The starting design is a 67-residue minibinder that lays two helices against its target, an iron-sulphur cluster biosynthesis protein from Thermoactinomycetaceae.

Target: MSIKIHIDDQAAEALLEKRPEESAALRLAVMNEGCGCGGDIWFEMNWDLPQVDDLQIEEAGVRIILDLKSQEYLEKELFLHYTPEKDAFSLKSRNQIYLHHIHL

Starting design: NRSRELALNAAVNVFMRYARGGGEERRRRVAEFAIEYYADRRGFSEEETRRFREDFYVELARRLAAQ

The two are predicted to dock like this:
């Protein structure tokens, strides 16, 4: 099964405007030190370059990349929003907010 | 190199998002994980990772002074 990422029009426009170079992709990542039931988990969204083992998803002209481990921590349907007044992005599912008020 | 520049920016972003305002232990843990994540994605050697870590703290200091 693959991850579906819904990117609203405002978010897509902002991401393309902010992209530091044409080859850059939006990395979604999970950083985790210990076992999942009590360890710290950090979700991240940053510009990065694709690596050979990344999953690549293209949506609304935006290339998104994820490493194999990170895919295990994300739900299969995600929503990427942009709030122009805050110049900030959020990533959520129907069940939880992964990232709130991220500046790129 | 641009790849390294993107990695450095991303690692410092992680720190600014999750460690600023925390205690010294949290700051060390978040910094170490961010540095190691982005160094590992690029296959940095131990020596390259050490240099990347040095650059991380230089850039972090610059951003903290600018806010």
């Amino acid at each position: 099964m693959s991850i579906k990422i819904h990117i609203d029009d405002q978010a897509a426009e902002a991401l393309l405007e902010k992209r530091p170079e044409e080859s850059a992709a939006l990395r979604l990542a999970v950083m985790n030190e210990g076992c999942g039931c009590g360890g710290d988990i950090w979700f991240e969204m940053n510009w990065d370059l694709p690596q050979v083992d990344d999953l690549q998803i293209e949506e609304a002209g935006v290339r998104i990349i994820l490493d194999l481990k990170s895919q295990e921590y994300l739900e299969k349907e995600l929503f990427l929003h942009y709030t122009p007044e805050k110049d900030a992005f959020s990533l959520k599912s129907r069940n939880q907010i992964y990232l709130h008020h991220i500046h790129l | 190199n641009r790849s390294r520049e993107l990695a450095l920016n991303a690692a410092v972003n992680v720190f600014m998002r999750y460690a600023r305002g925390g205690g010294e232990e949290r700051r060390r843990r978040v910094a170490e994980f961010a540095i190691e994540y982005y160094a590992d994605r690029r296959g940095f050697s131990e020596e390259e990772t050490r240099r990347f870590r040095e650059d991380f703290y230089v850039e972090l200091a610059r951003r903290l002074a600018a806010q």

All structures and outcomes here are computed, and none has been tested by experiment.

Helix 1 runs from the target's P20, E21 and L49 across strand residues N46, E44 and W42. Helix 2 covers the target's M31 and W42 and brings arginines to its E33, D48, D53 and D54. Each variant is compared with the parent, the best design so far.

## Variant 1: position 2

Could you say whether R2F is a favourable swap for binding the target?

Prediction: Neutral, neither favourable nor harmful. In helix 1, the binder's R2 forms a salt bridge with the target's E21. Phenylalanine gives that up and rests against the target's P20, E21 and L49. The added nonpolar contact may offset the lost charge pair. The parent stays.

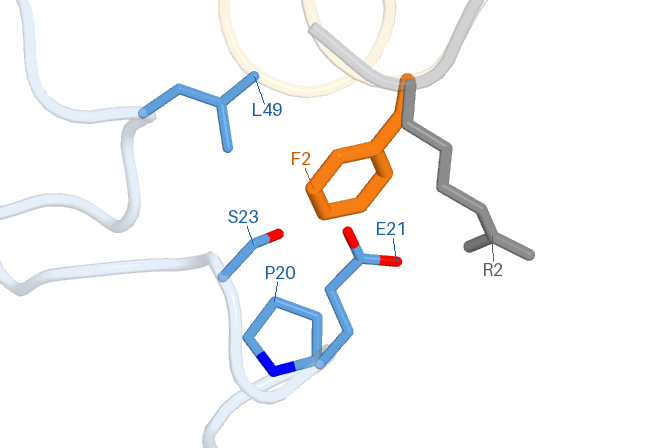
R2F beside the target's P20, E21 and L49, with the old side chain gray, the new one orange and target residues blue. Only one of the repeated predictions is pictured each time, with dashes for its possible hydrogen bonds; a bond that most other predictions lack is treated as absent in the text.

## Variant 2: positions 13 and 42

Would the variant with N13Y and R42N bind better or worse than the parent?

Prediction: Worse. In helix 1, residue 13 trades a hydrogen bond with the target's N46 for one with its H103 backbone. In helix 2, residue 42's salt bridge to the target's D48 becomes a hydrogen bond. The binder's R17 also loses three hydrogen bonds, but it does so in the neutral R2F too. Neither swap can be singled out, and both are dropped.

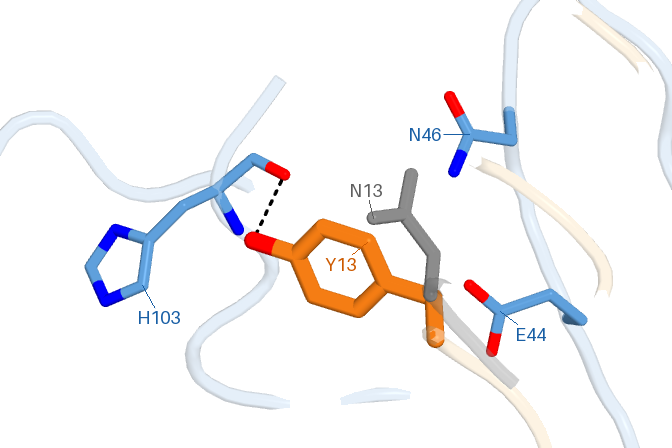
N13Y with the target's E44, N46 and H103.

## Variant 3: position 41

Is R41H an upgrade?

Prediction: No, a downgrade. The binder's R41, in helix 2, forms salt bridges with the target's D53 and D54. Histidine, shorter and mostly uncharged, keeps only the contact with the target's Q51. Those bridges seem to be worth more than relief from the like charge of the target's nearby R27. Arginine stays.

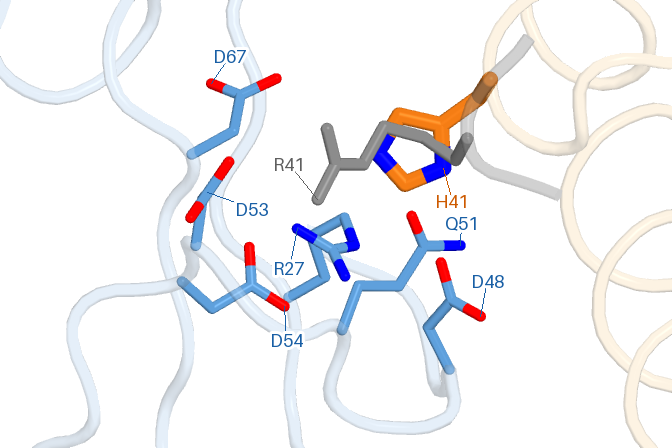
R41H with the target's R27, Q51, D53 and D54.

## Variant 4: positions 6 and 37

Is it true that the variant with L6K and Y37W outperforms the parent?

Prediction: No, it underperforms by a wide margin. The variant cannot be placed reliably on the target, so its contacts are unknown. In the parent, L6 lies against the target's P20, D48 and L49, while Y37 covers its R27, A29 and M31 and hydrogen-bonds to its D67. Either a charge at the first site or a larger ring at the second could be responsible. Both are discarded.

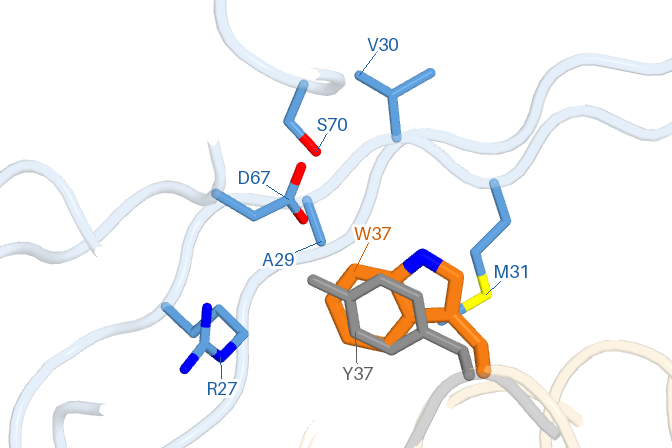
Y37W, laid onto the parent's pose, with the target's R27, A29, M31 and D67.

## Variant 5: positions 6 and 42

Which label fits L6P with R42Y: beneficial, detrimental or neutral?

Prediction: Strongly detrimental. Again, no dependable binding arrangement emerges. Proline lacks a backbone NH and may distort helix 1, while tyrosine cannot reproduce R42's salt bridge with the target's D48. The two effects cannot be separated, and the parent stands.

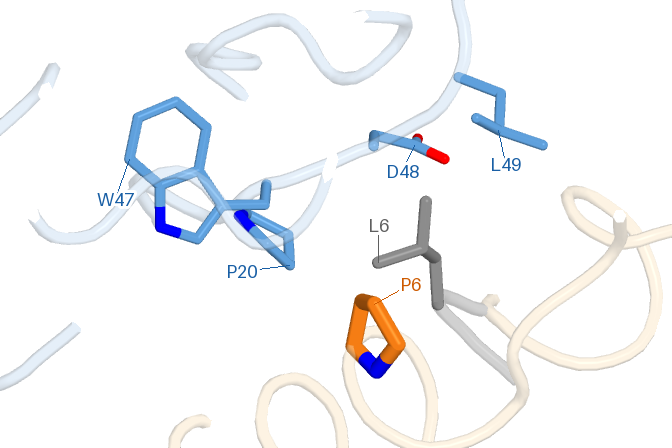
L6P with the target's P20, W47, D48 and L49.

## Variant 6: positions 6 and 34

Is this binder improved by L6I and A34V?

Prediction: It appears so. Isoleucine keeps leucine's contacts with the target's P20 and L49 and meets its E21 and W47 in place of D48. In helix 2, A34 only grazes the target's M31, and V34 makes no consistent contact. The binder's Y37 even loses its hydrogen bond to the target's D67. A better fit at position 6 is plausible, but neither swap is tested alone. Both enter the new parent.

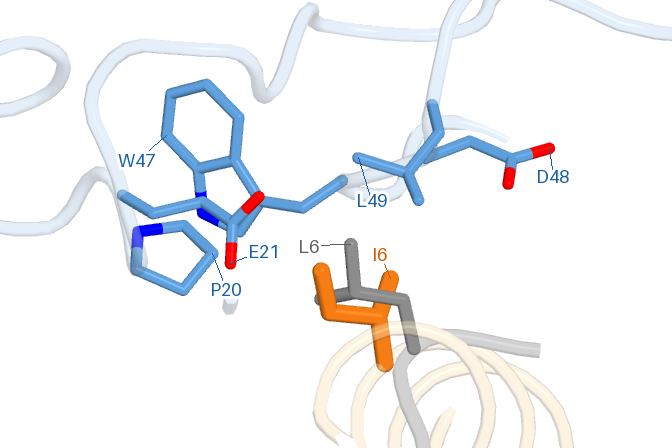
L6I with the target's P20, E21, W47, D48 and L49.

## Variant 7: position 18

Does Y18R favour binding to the target?

Prediction: Yes, it is favourable. In helix 1, arginine stays against the target's W42 but loses tyrosine's hydrogen bond to the target's F43 backbone. The contacts offer no clear explanation, though a positive charge may suit a surface with the target's E33 and D40 nearby. Y18R is carried forward.

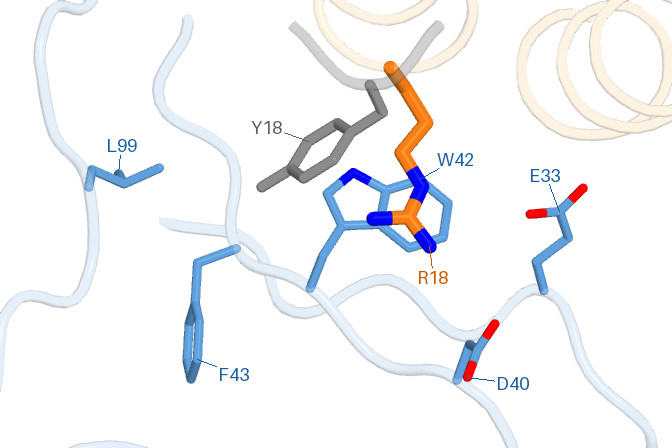
Y18R with the target's E33, D40, W42 and F43.

## Variant 8: positions 10 and 42

Would A10S with R42V bind better or worse than the parent?

Prediction: Far worse. In helix 1, serine keeps alanine's contact with the target's N46 and adds a hydrogen bond to its W47 backbone. Valine at 42 loses the salt bridge to the target's D48 and has no lasting contact. Every replacement of the binder's R42 so far accompanies a decline, which suggests the bridge matters, although each comes with a second swap. The parent is retained.

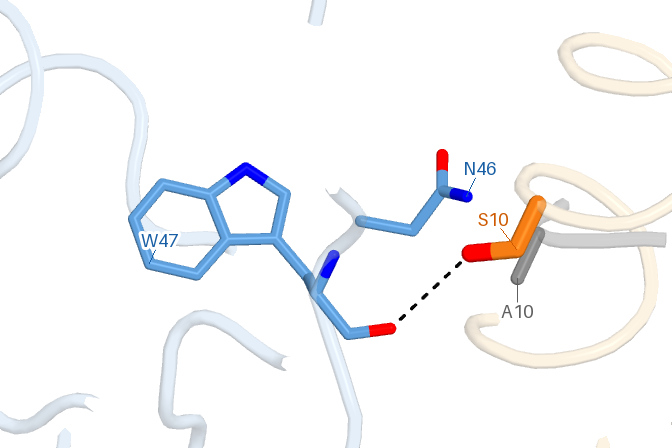
A10S with the target's N46 and W47.

## Variant 9: positions 6 and 18

Are I6L and R18F together an upgrade?

Prediction: No, a steep downgrade. Leucine holds on to the target's D48 and L49 but lets go of its P20 and E21. Phenylalanine at 18 still touches the target's W42, without arginine's charge. Both positions changed in earlier gains, and either could account for this loss. I6 and R18 remain.

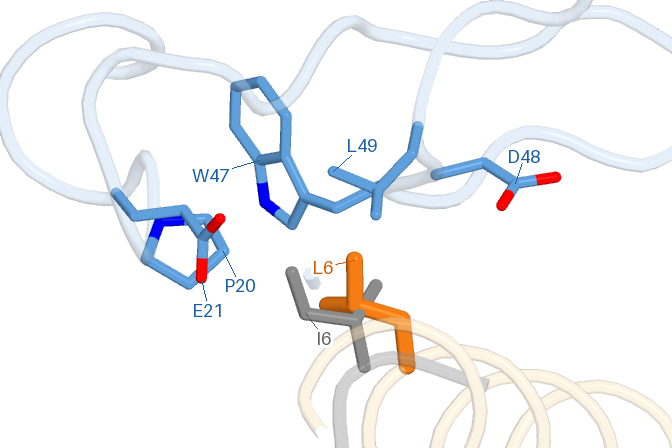
I6L with the target's P20, E21, D48 and L49.

## Variant 10: position 6

Is it fair to say that I6R outperforms the parent?

Prediction: No, it falls far short. Arginine keeps isoleucine's contacts with the target's P20, D48 and L49, reaches its W47 and forms a salt bridge with its E21. That looks promising, but the likely cost is a long, charged side chain in a site better filled by a compact hydrophobic one. Isoleucine stays.

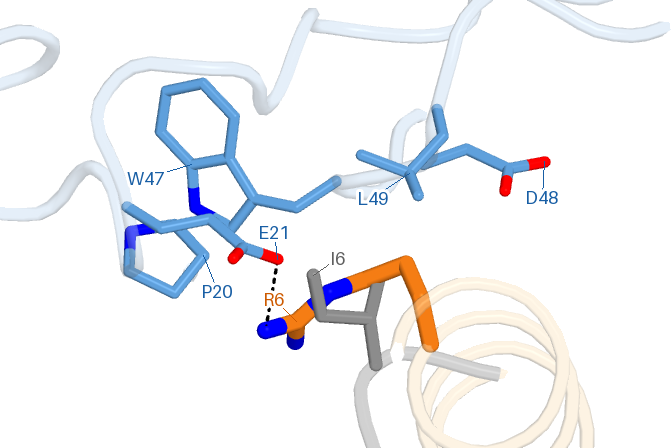
I6R with the target's P20, E21, W47, D48 and L49.

## Variant 11: positions 6 and 37

Is the pair I6W and Y37F beneficial, detrimental or neutral?

Prediction: Highly detrimental. Tryptophan adds the target's A24 and W47 to isoleucine's contacts, and phenylalanine touches the target's A29 as well as M31. Meanwhile, the binder's R17 loses hydrogen bonds to the backbone of the target's M45 and H103. The bulky tryptophan may displace helix 1, though this pair cannot establish that. Neither swap is kept.

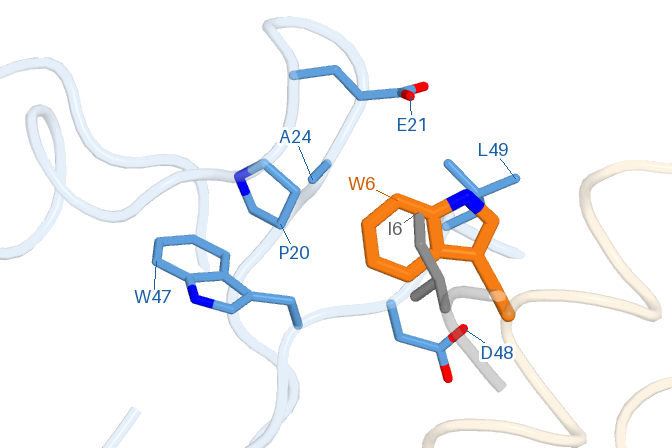
I6W with the target's P20, E21, A24, W47 and L49.

## Variant 12: positions 14 and 40

Do V14S and D40E improve this binder?

Prediction: They appear to. In helix 1, V14 lies against the target's M31 and E44. Serine gives up M31 but hydrogen-bonds to the target's E44 and N46, a sensible match for these polar neighbours. The binder's R18 and R26 also gain salt bridges to the target's E33. Residue 40, in helix 2, makes no steady contact before or after, so serine is the likelier cause, though it is not isolated. Both swaps join the parent.

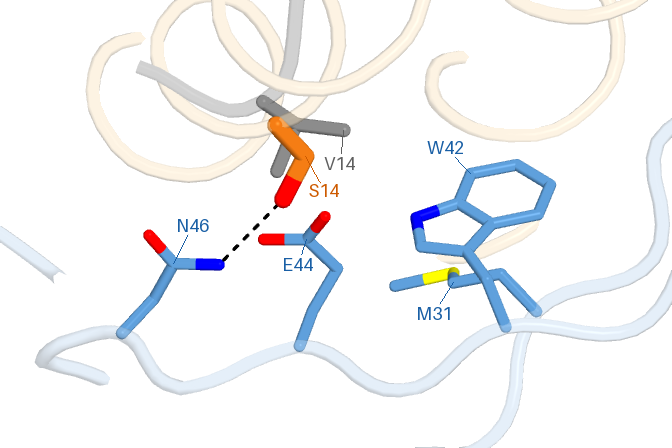
V14S with the target's M31, W42, E44 and N46.

## Variant 13: position 33

Would you call F33A a favourable swap?

Prediction: Yes, favourable. The parent's F33, in helix 2, lies against the target's M31 and N32. Alanine touches the target's W42 instead, as now does the binder's V34, and the binder's R29 gains a salt bridge to the target's E33. Removing the ring may let the helix settle closer. This variant becomes the parent.

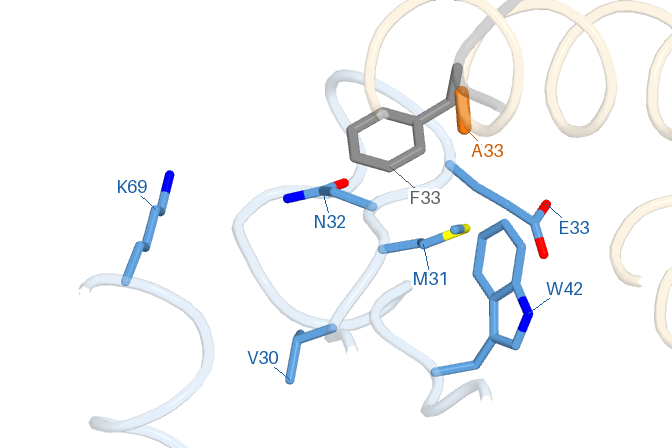
F33A with the target's M31, N32, E33 and W42.

## Variant 14: position 37

Would the Y37E variant bind better or worse than the parent?

Prediction: Much worse. In this parent, Y37 spreads over the target's R27, A29, M31 and D67 and hydrogen-bonds to D67. Glutamate retains only the M31 contact and puts a negative charge near D67. A new salt bridge to the target's K69 apparently cannot make up for the repulsion and the missing ring. Tyrosine stays.

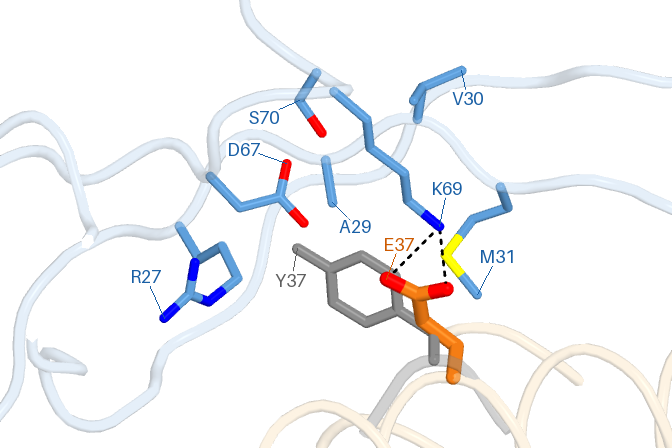
Y37E with the target's R27, A29, M31, D67 and K69.

## Variant 15: positions 18 and 41

Does combining R18F with R41H give an upgrade?

Prediction: No, a large downgrade. Phenylalanine remains on the target's W42 but forfeits the salt bridge to its E33. Histidine hydrogen-bonds to the target's R27 and D54 in place of arginine's bridges to D53 and D54. R41H was harmful alone in an earlier parent, so it probably contributes, while the share of R18F is uncertain. Both are rejected.

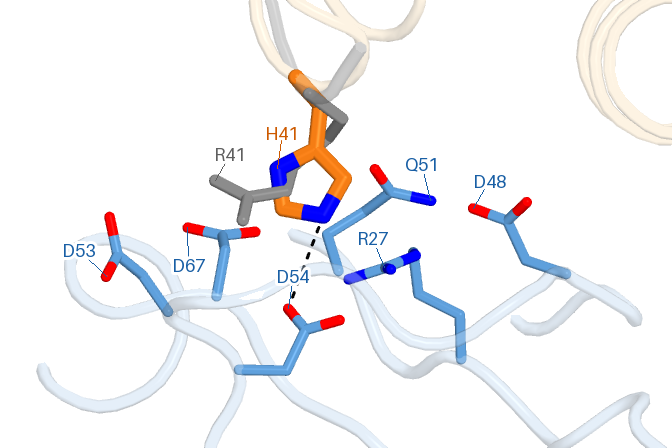
R41H with the target's R27, Q51, D53, D54 and D67.

## Variant 16: position 33

Is it true that A33T outperforms the parent?

Prediction: No, performance is on par. Threonine touches the target's W42 just as alanine does, and the binder's R26 loses its salt bridge to the target's E33 at no evident cost. The site seems to accept a side chain a little larger than alanine. The parent keeps A33.

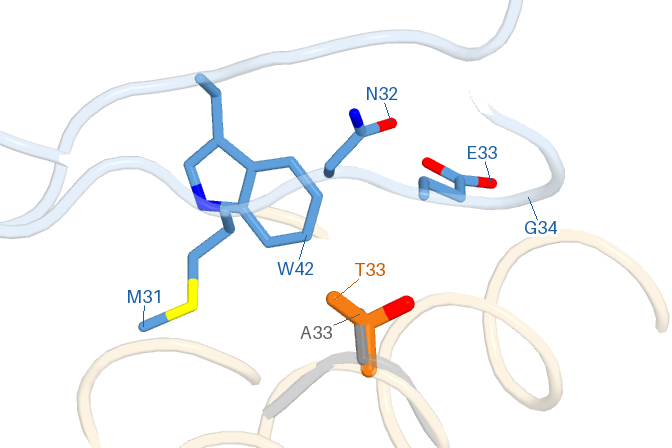
A33T with the target's M31, E33 and W42.

## Variant 17: position 14

Which label suits S14F: beneficial, detrimental or neutral?

Prediction: Severely detrimental. Phenylalanine lies against the target's M31, W42 and E44 but cannot make serine's hydrogen bonds to E44 and N46. The binder's R17 also loses its bond to the target's N46, and its R18 the bridge to the target's E33. The ring probably crowds a site suited to a small polar group. Serine remains.

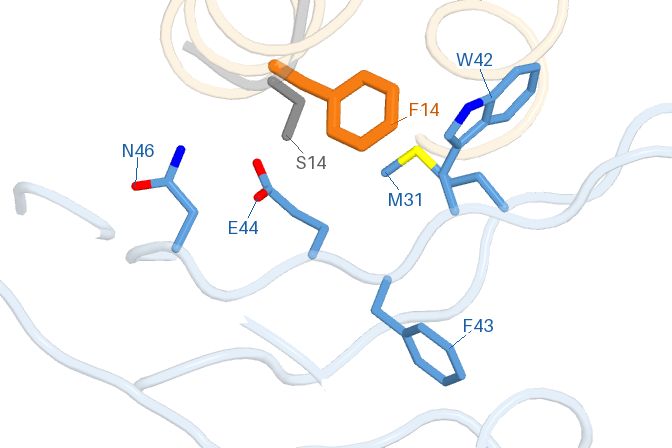
S14F with the target's M31, W42, E44 and N46.

## Variant 18: positions 18 and 37

Is the binder improved by R18H and Y37F?

Prediction: It appears not; little changes. Histidine stays on the target's W42 without the salt bridge to its E33. Phenylalanine keeps tyrosine's packing but not the hydrogen bond to the target's D67. Unless the swaps offset each other, neither bond is essential, which also points to I6W as the trouble in variant 11. The parent stays.

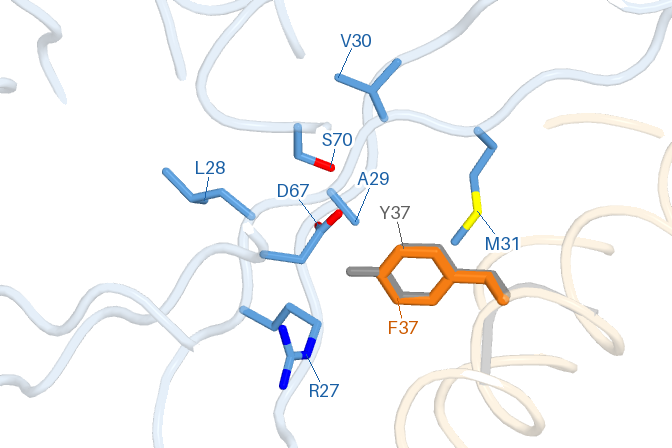
Y37F with the target's R27, A29, M31 and D67.

## What the predictions favor

The best design overall is variant 13, which carries L6I, V14S, Y18R, F33A, A34V and D40E. It is predicted to bind far better than the starting design, with a confidently modelled interface.

Final design: NRSREIALNAAVNSFMRRARGGGEERRRRVAEAVIEYYAERRGFSEEETRRFREDFYVELARRLAAQ

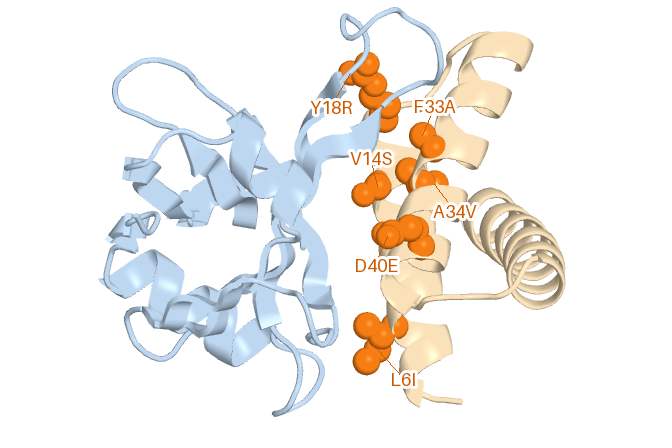
The final complex, with the target pale blue, the binder pale orange and side chains that differ from the start as orange spheres.

On helix 1, the predictions favor a compact hydrophobic residue, isoleucine, at position 6 beside the target's L49, and a small hydrogen-bonding residue at 14 for the target's E44 and N46. Position 18 takes arginine against the target's W42, with histidine apparently tolerated. The binder's R17 pairs with the target's E44, though it is never varied.

On helix 2, they favor a small residue at 33 next to the target's W42 and an aromatic ring at 37 over its A29 and M31. Arginine at 41 serves the target's D53 and D54, and arginine at 42 probably matters for its D48.

The swaps to avoid are a charge, a large ring or proline at 6, a ring at 14 or 33, an acid at 37, and histidine at 41. Phenylalanine at 18 is suspect too, although it, like several swaps at 6, appears only in pairs. Extra contacts alone are a poor guide, since the models seem to reward side chains whose size and charge match the site.